Student: What is the starting design, and how does it sit on its target?

Tutor: It is a nanobody of 113 residues, modelled against L-dopachrome isomerase from Desulfovibrionaceae.

The target sequence is: MPCIKIETNVSLDPAKAKALALKLAQDLAAPIGKPVDRILAVIEPGMALSYRGTSDPAAFVELKSIGLTADDCPALAVFIGEFLERELGVPASMGLIEFKPLDPGFTGVNKGTVAKPAN

The starting nanobody is: EVQLVESGGGVVQPGGSLRLSCVASRIDFSLIDMAWYRQTPGNQRDWLATIDSDSRTFYADSVKGRFTVSRDNAKNTVYLQMNSLRPEDTALYYCRDMYYGYWGQGTLVTVSS

Backbone model:
Amino acid sequence: MPCIKIETNVSLDPAKAKALALKLAQDLAAPIGKPVDRILAVIEPGMALSYRGTSDPAAFVELKSIGLTADDCPALAVFIGEFLERELGVPASMGLIEFKPLDPGFTGVNKGTVAKPAN
Amino acid sequence: EVQLVESGGGVVQPGGSLRLSCVASRIDFSLIDMAWYRQTPGNQRDWLATIDSDSRTFYADSVKGRFTVSRDNAKNTVYLQMNSLRPEDTALYYCRDMYYGYWGQGTLVTVSS
């Protein structure tokens, strides 16, 4: 169950933000090796942000997933950096990424956990 | 503790077929998504296919239509059927549990004329 959230000071209208969330999930599927229907993607545009001492275009990205290991993260950082540059005009150097493994027993979906699904 | 053992690799001519197997132990296999990856020298592992706990399948564009992933939960085994093999499919093939992130040791596939 991958979850990715991008918080950025770049402004997007709601329709563009919605389309970008769908595109983010579609584009992440191959790099993370998981089907698109298991991916939750969130775009939060227009945030009050500073990074490296400026209000220039920047982003904070959280990528959380079950089974994620540190060895996965360099390639995912490349993907995220390219996505930020291409879609938001945020330089990869202005995107800070937090990667977190999710524990199946602490990940809830469909009235259960990944470790203990509901009937 | 979780162990994944791939087998079925070998040398095959272009256009040929191979079936890879991956046996998992010490894991509740029926609850777990499984994936196949491959790696060429000097490169990162490339995702090829995933089969989820409900046996739904997902493929990278590079192998869609040629490779088929399947599972047998009674045998704790995931399979990769590889058809229409090309020289660029030469690689070390790995299975991976997508629940804990463990890798097998890999099985070598060589496609050579």

All structures and effects here come from computation, with no experiment behind them. Numbering runs straight along each chain and follows no antibody scheme.

The binder's Asp33 in CDR1 and Asp52 in CDR2 form salt bridges with target Arg38. Binder Arg56 pairs with target Asp37, though it also lies near the like charge of Arg38. The binder's Trp47, Thr50, Phe58 and Met98 cover the target stretch from Ala30 to Pro35. In CDR3, Arg96 reaches target Gly67 and Asp72, and Tyr99 rests on target Pro104, while framework Gln44 meets target Ala75.

Each step edits the best design so far, which we call the reference.

Student: What is the predicted verdict on Arg96→Asp?

Tutor: Detrimental, so the reference stays. In CDR3, Arg96 donates a hydrogen bond to the backbone of target Gly67 and forms a salt bridge with target Asp72. The variant cannot be placed reliably, so its contacts are unknown. Aspartate probably fails because it cannot donate that bond and would bring negative charge toward Asp72.

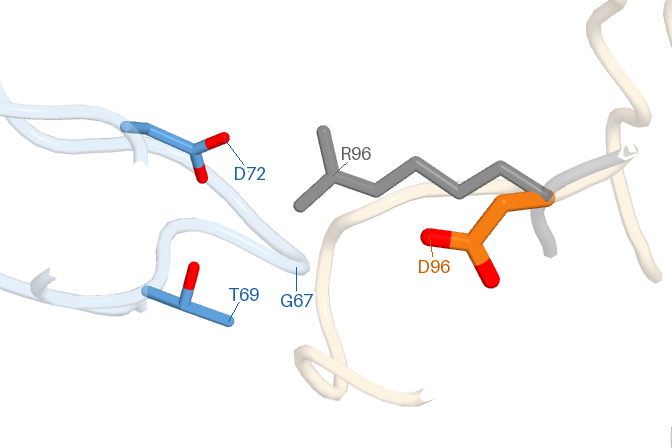
Arg96→Asp laid onto the reference pose near target Gly67, Thr69 and Asp72, with the old side chain gray, the new one orange and target residues blue. Here and below, any dashes link polar atoms that lie close in one sampled model; the description keeps to bonds found in a majority of the models.

Student: Is the Ser53→Glu variant expected to bind more tightly or more loosely than the reference?

Tutor: More tightly, by prediction, and it becomes the reference. Ser53 in CDR2 only grazes target Arg38, whereas glutamate forms a salt bridge with it. The extra reach and the negative charge plausibly turn a nearly idle position into a useful one.

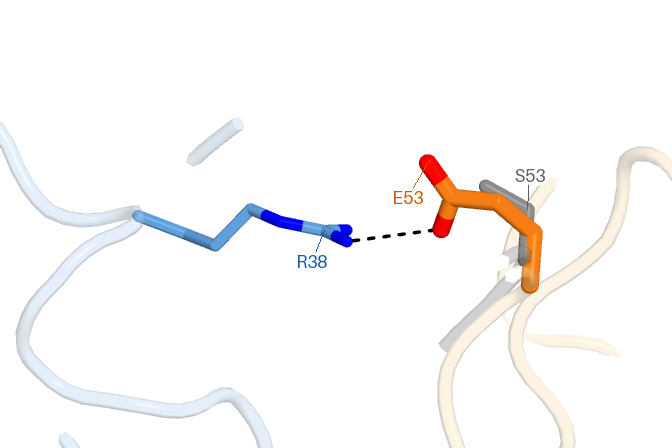
Ser53→Glu beside target Arg38.

Student: What is your best estimate of how Tyr100→Thr affects binding?

Tutor: It preserves binding, by this estimate, and the reference keeps Tyr100. Either side chain at this CDR3 position only brushes target Gly67 and Thr69, so the ring seems to contribute little in this design. Binder Gln44 also loses its contact with target Ala75, at no evident net cost.

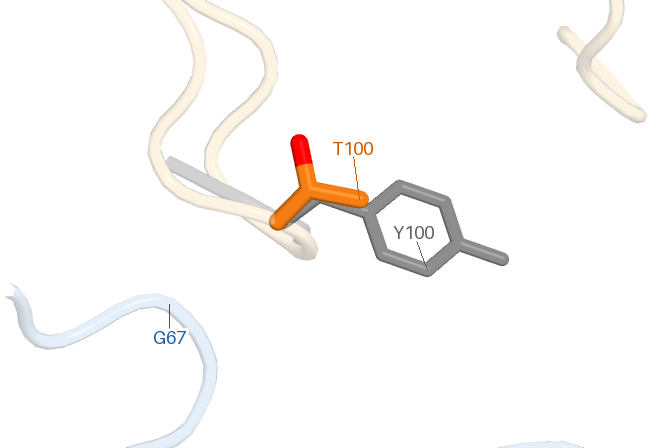
Tyr100→Thr near target Gly67.

Student: Does the Gly101→His variant bind more tightly in the prediction?

Tutor: No, it is predicted to bind far less tightly, and glycine stays. Gly101, at the end of CDR3, makes only glancing contact with target Gly67 and Thr69, and the histidine variant has no dependable placement. There may be no room for a ring, or the loop may need a backbone shape that glycine adopts easily. A residue can matter even when it touches little.

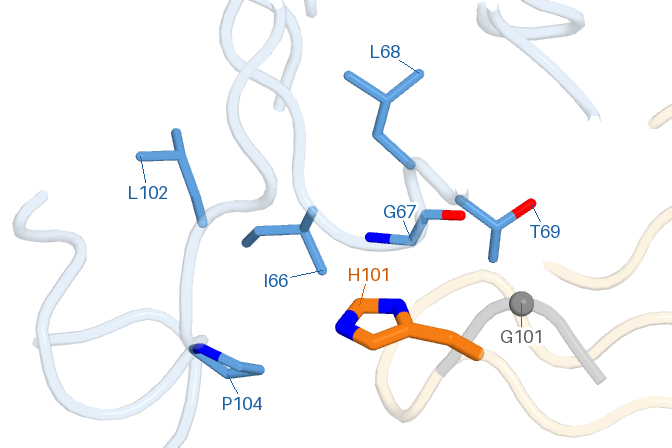
Gly101→His with target Ile66, Gly67, Leu68, Thr69, Leu102 and Pro104.

Student: Should I prioritize Asp52→Trp when choosing binders to make?

Tutor: No, deprioritize it, because predicted binding falls sharply. Asp52 in CDR2 forms a salt bridge with target Arg38, and with tryptophan the binding arrangement becomes uncertain. The edit removes a charge and adds a large, rigid ring system, which may be too bulky for the spot. The reference is unchanged.

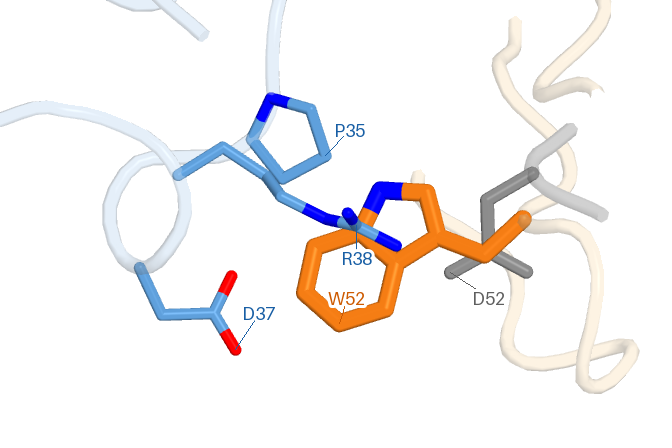
Asp52→Trp near target Pro35, Asp37 and Arg38.

Student: And the verdict on Tyr99→Gln?

Tutor: Neutral in the prediction, so it is not carried forward. In the current reference, Tyr99 of CDR3 lies against target Pro104 and Val114, and its backbone hydrogen-bonds to the backbone of target Gly67. Glutamine keeps that bond and the Pro104 contact, and trades Val114 for Ile66. The exchange looks roughly even, and a bond between backbones needs no particular side chain.

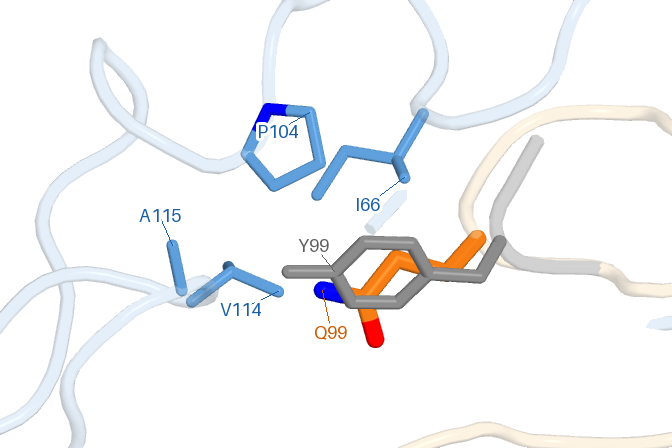
Tyr99→Gln among target Ile66, Pro104, Val114 and Ala115.

Student: Would Met98→Thr make predicted binding tighter or looser?

Tutor: Much looser, by prediction, so Met98 is retained. This CDR3 methionine lies across target Gly33 and Lys34, while the threonine variant yields no trustworthy complex. A long, flexible, nonpolar side chain can settle against the backbone that a glycine leaves exposed. Threonine is short and branches close to its own backbone, so it probably cannot cover the same surface.

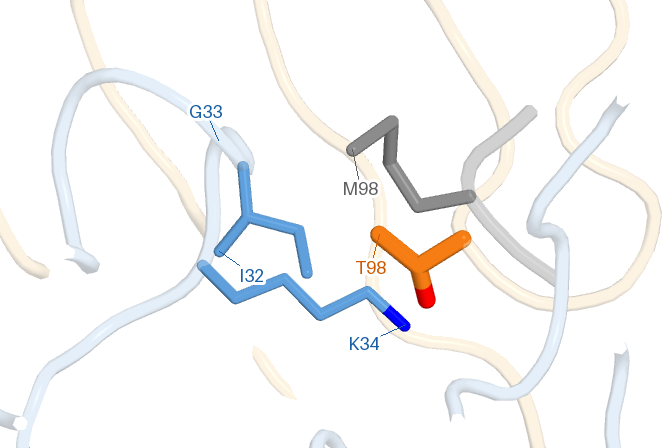
Met98→Thr beside target Ile32, Gly33 and Lys34.

Student: Do you estimate that Glu53→Tyr strengthens, weakens or preserves binding?

Tutor: It weakens binding greatly, by this estimate, and Glu53 stays. Tyrosine cannot replace glutamate's salt bridge with target Arg38, and it is unclear where the variant sits. Aromatic rings can stack on arginine, but taken with the serine result, this suggests that position 53 rewards negative charge more than size.

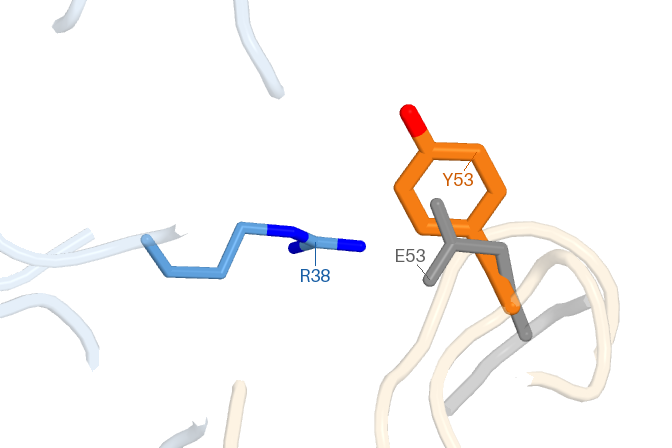
Glu53→Tyr beside target Arg38.

Student: Is the Asp52→Val variant expected to bind more tightly than the reference?

Tutor: Yes, it is predicted to bind more tightly, and it is the new reference. The salt bridge from Asp52 to target Arg38 gives way to valine nestling against target Pro35 and Arg38. Elsewhere, binder Leu31 in CDR1 gains contact with target Pro117.

With binder Asp33 and Glu53 already pairing with Arg38, another acid may add less than a compact nonpolar group does. That also suggests tryptophan's trouble is its bulk, since the charge is dispensable.

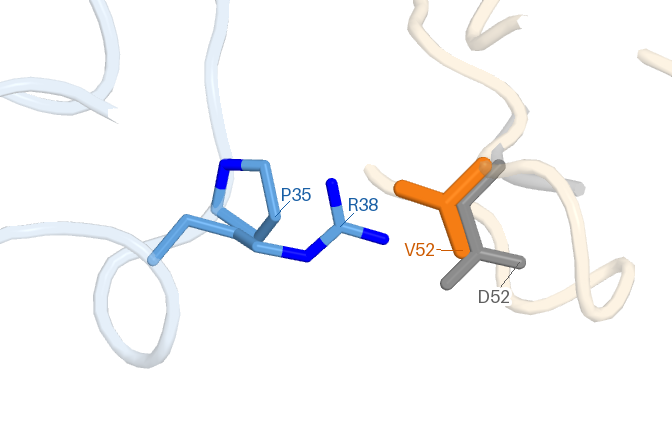
Asp52→Val beside target Pro35 and Arg38.

Student: Does Phe58→Asn deserve priority?

Tutor: No, predicted binding falls, and the reference keeps Phe58. Both side chains at this CDR2 position touch target Pro35, so a change of partner does not explain the loss. The likely difference is the quality of contact: an aromatic face suits a proline ring, whereas a small polar amide offers much less nonpolar surface.

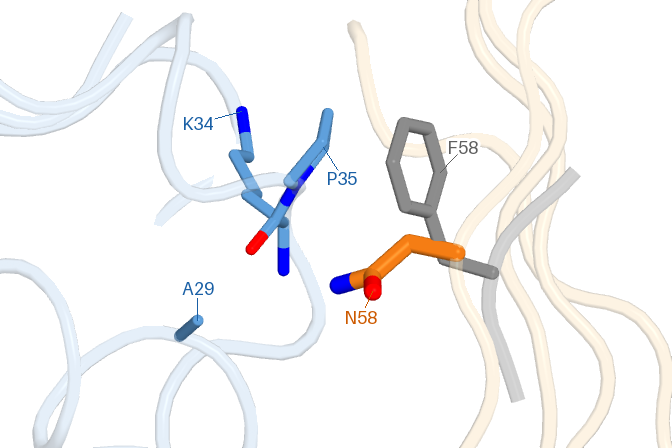
Phe58→Asn near target Ala29, Lys34 and Pro35.

Student: What verdict does Tyr99→Ile get?

Tutor: Neutral, as computed, so Tyr99 remains. In this reference, tyrosine touches target Pro104 and makes the backbone bond to target Gly67. Isoleucine keeps both and adds target Ile66 and Val114, while binder Tyr100 also comes against Pro104. Touching more of the target evidently need not improve a design.

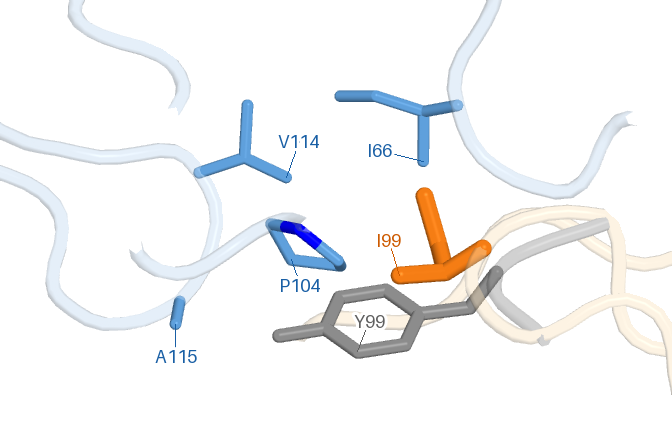
Tyr99→Ile among target Ile66, Pro104, Val114 and Ala115.

Student: Would you expect Val52→Glu to bind more tightly or more loosely?

Tutor: Far more loosely in the prediction, so valine stays. Glutamate gives up valine's snug fit against target Pro35 and Arg38 and forms a salt bridge with Arg38. However, binder Glu53 loses its own bridge to that arginine, and binder Leu31 leaves target Pro117. The neighboring glutamates appear to compete for one partner, so the new bridge merely displaces an existing one while nonpolar contact is lost.

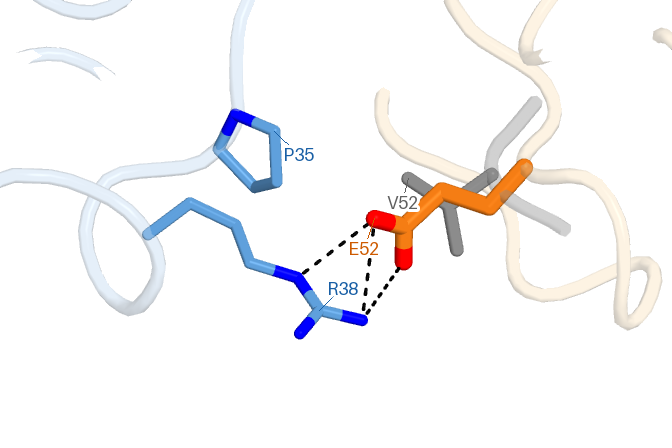
Val52→Glu beside target Pro35 and Arg38.

Student: What is your estimate for Tyr99→Asn?

Tutor: It strengthens binding, by this estimate, and is carried into the reference. Asparagine keeps the backbone bond to target Gly67 and touches target Ile66 where tyrosine touches Pro104. Binder Tyr100 takes over the Pro104 contact. A compact residue may let the loop settle better, but isoleucine brings the same Tyr100 contact without a gain, so the contacts do not fully explain this.

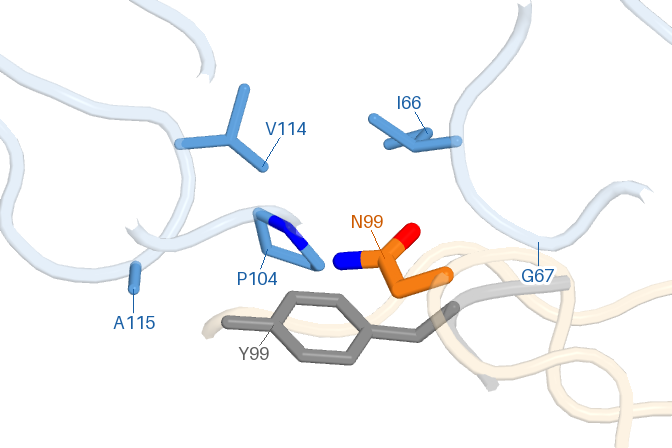
Tyr99→Asn with target Ile66, Gly67, Pro104, Val114 and Ala115.

Student: Does Asn99→Arg give tighter predicted binding?

Tutor: No, it is predicted to bind less tightly, and Asn99 stays. Arginine keeps the bond to target Gly67, leaves Ile66, rests on Pro104 and adds a hydrogen bond to the backbone of Val114. Meanwhile binder Tyr100 loses target Pro104, binder Met98 loses a backbone hydrogen bond to target Lys34, and binder Leu31 loses target Pro117. Accommodating the long side chain seems to disturb more than its new bond repays.

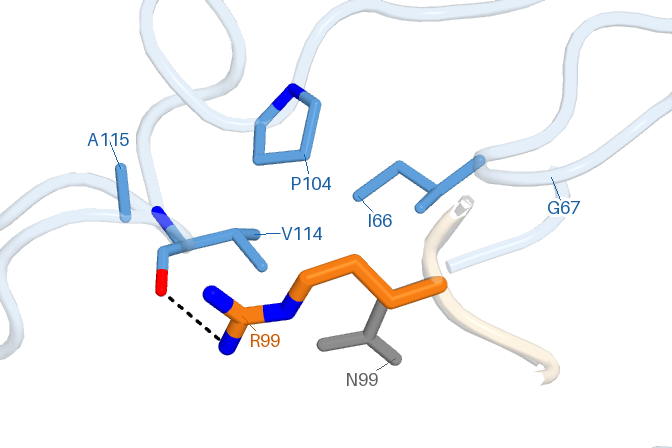
Asn99→Arg with target Ile66, Gly67, Pro104, Val114 and Ala115.

Student: Should I prioritize Asn99→Leu?

Tutor: No, predicted binding drops steeply, and the reference holds. Leucine keeps asparagine's contact with target Ile66 and the backbone bond to Gly67, and it adds Pro104. Binder Leu31 again loses target Pro117, which may hint at a shifted pose. Still, the contacts do not account for so large a drop, especially as the similar isoleucine matches tyrosine at this position.

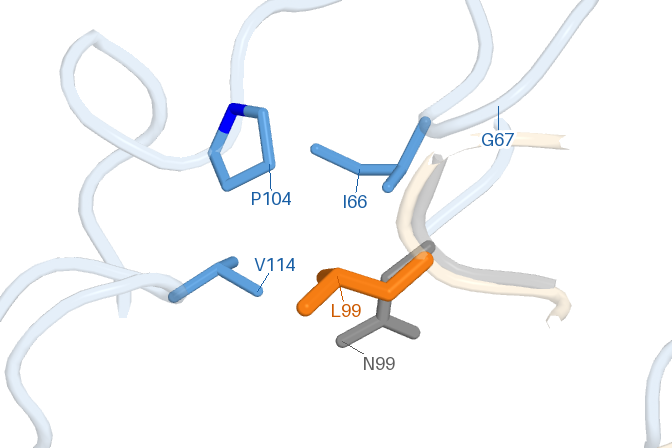
Asn99→Leu with target Ile66, Gly67, Pro104 and Val114.

Student: And the verdict on Asp33→Ser?

Tutor: Neutral, by prediction, so the reference keeps Asp33. This CDR1 aspartate forms a salt bridge with target Arg38, which serine scarcely reaches. Binder Glu53 may already satisfy the arginine well enough, and burying a charge costs interactions with water, so a salt bridge can bring little net benefit.

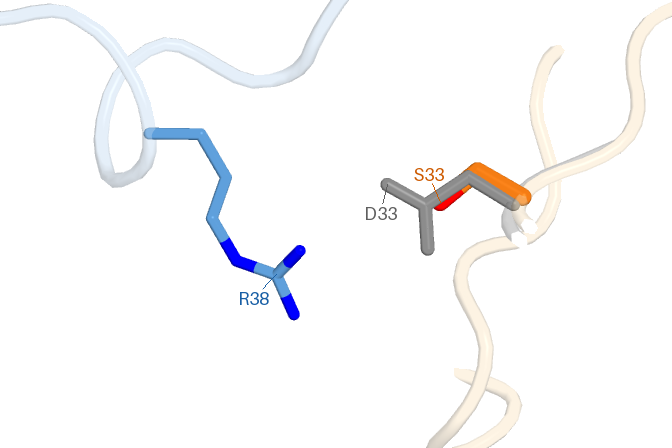
Asp33→Ser beside target Arg38.

Student: Which design is best overall?

Tutor: The one carrying Ser53→Glu, Asp52→Val and Tyr99→Asn. It is predicted to bind far better than the start, and its modelled interface is a confident one.

Its sequence is: EVQLVESGGGVVQPGGSLRLSCVASRIDFSLIDMAWYRQTPGNQRDWLATIVEDSRTFYADSVKGRFTVSRDNAKNTVYLQMNSLRPEDTALYYCRDMNYGYWGQGTLVTVSS

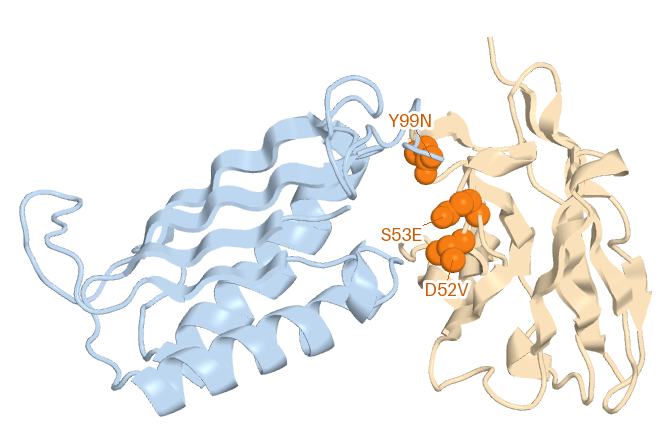
The whole final complex, with the target pale blue, the binder pale orange and the side chains that differ from the start as orange spheres.

Student: So what does this target want from a binder?

Tutor: Around target Pro35 and Arg38, the predictions favor a division of labor in the binder: glutamate at 53 for the charge, compact nonpolar valine at 52 and an aromatic ring at 58. The acid at 33 appears optional in that setting.

In CDR3, they favor Arg96 facing target Gly67 and Asp72, long nonpolar Met98 over target Gly33 and Lys34, and glycine at 101. Position 99 bonds to Gly67 through its backbone and does best with asparagine. Binder Trp47, Thr50 and Arg56 also hold the modelled interface, and Leu31 joins it at target Pro117, though no step tests them directly.

The predictions argue against large rings at binder positions 52, 53 and 101, glutamates side by side at 52 and 53, an acid at 96, short polar replacements at 58 and 98, and arginine or leucine in place of Asn99.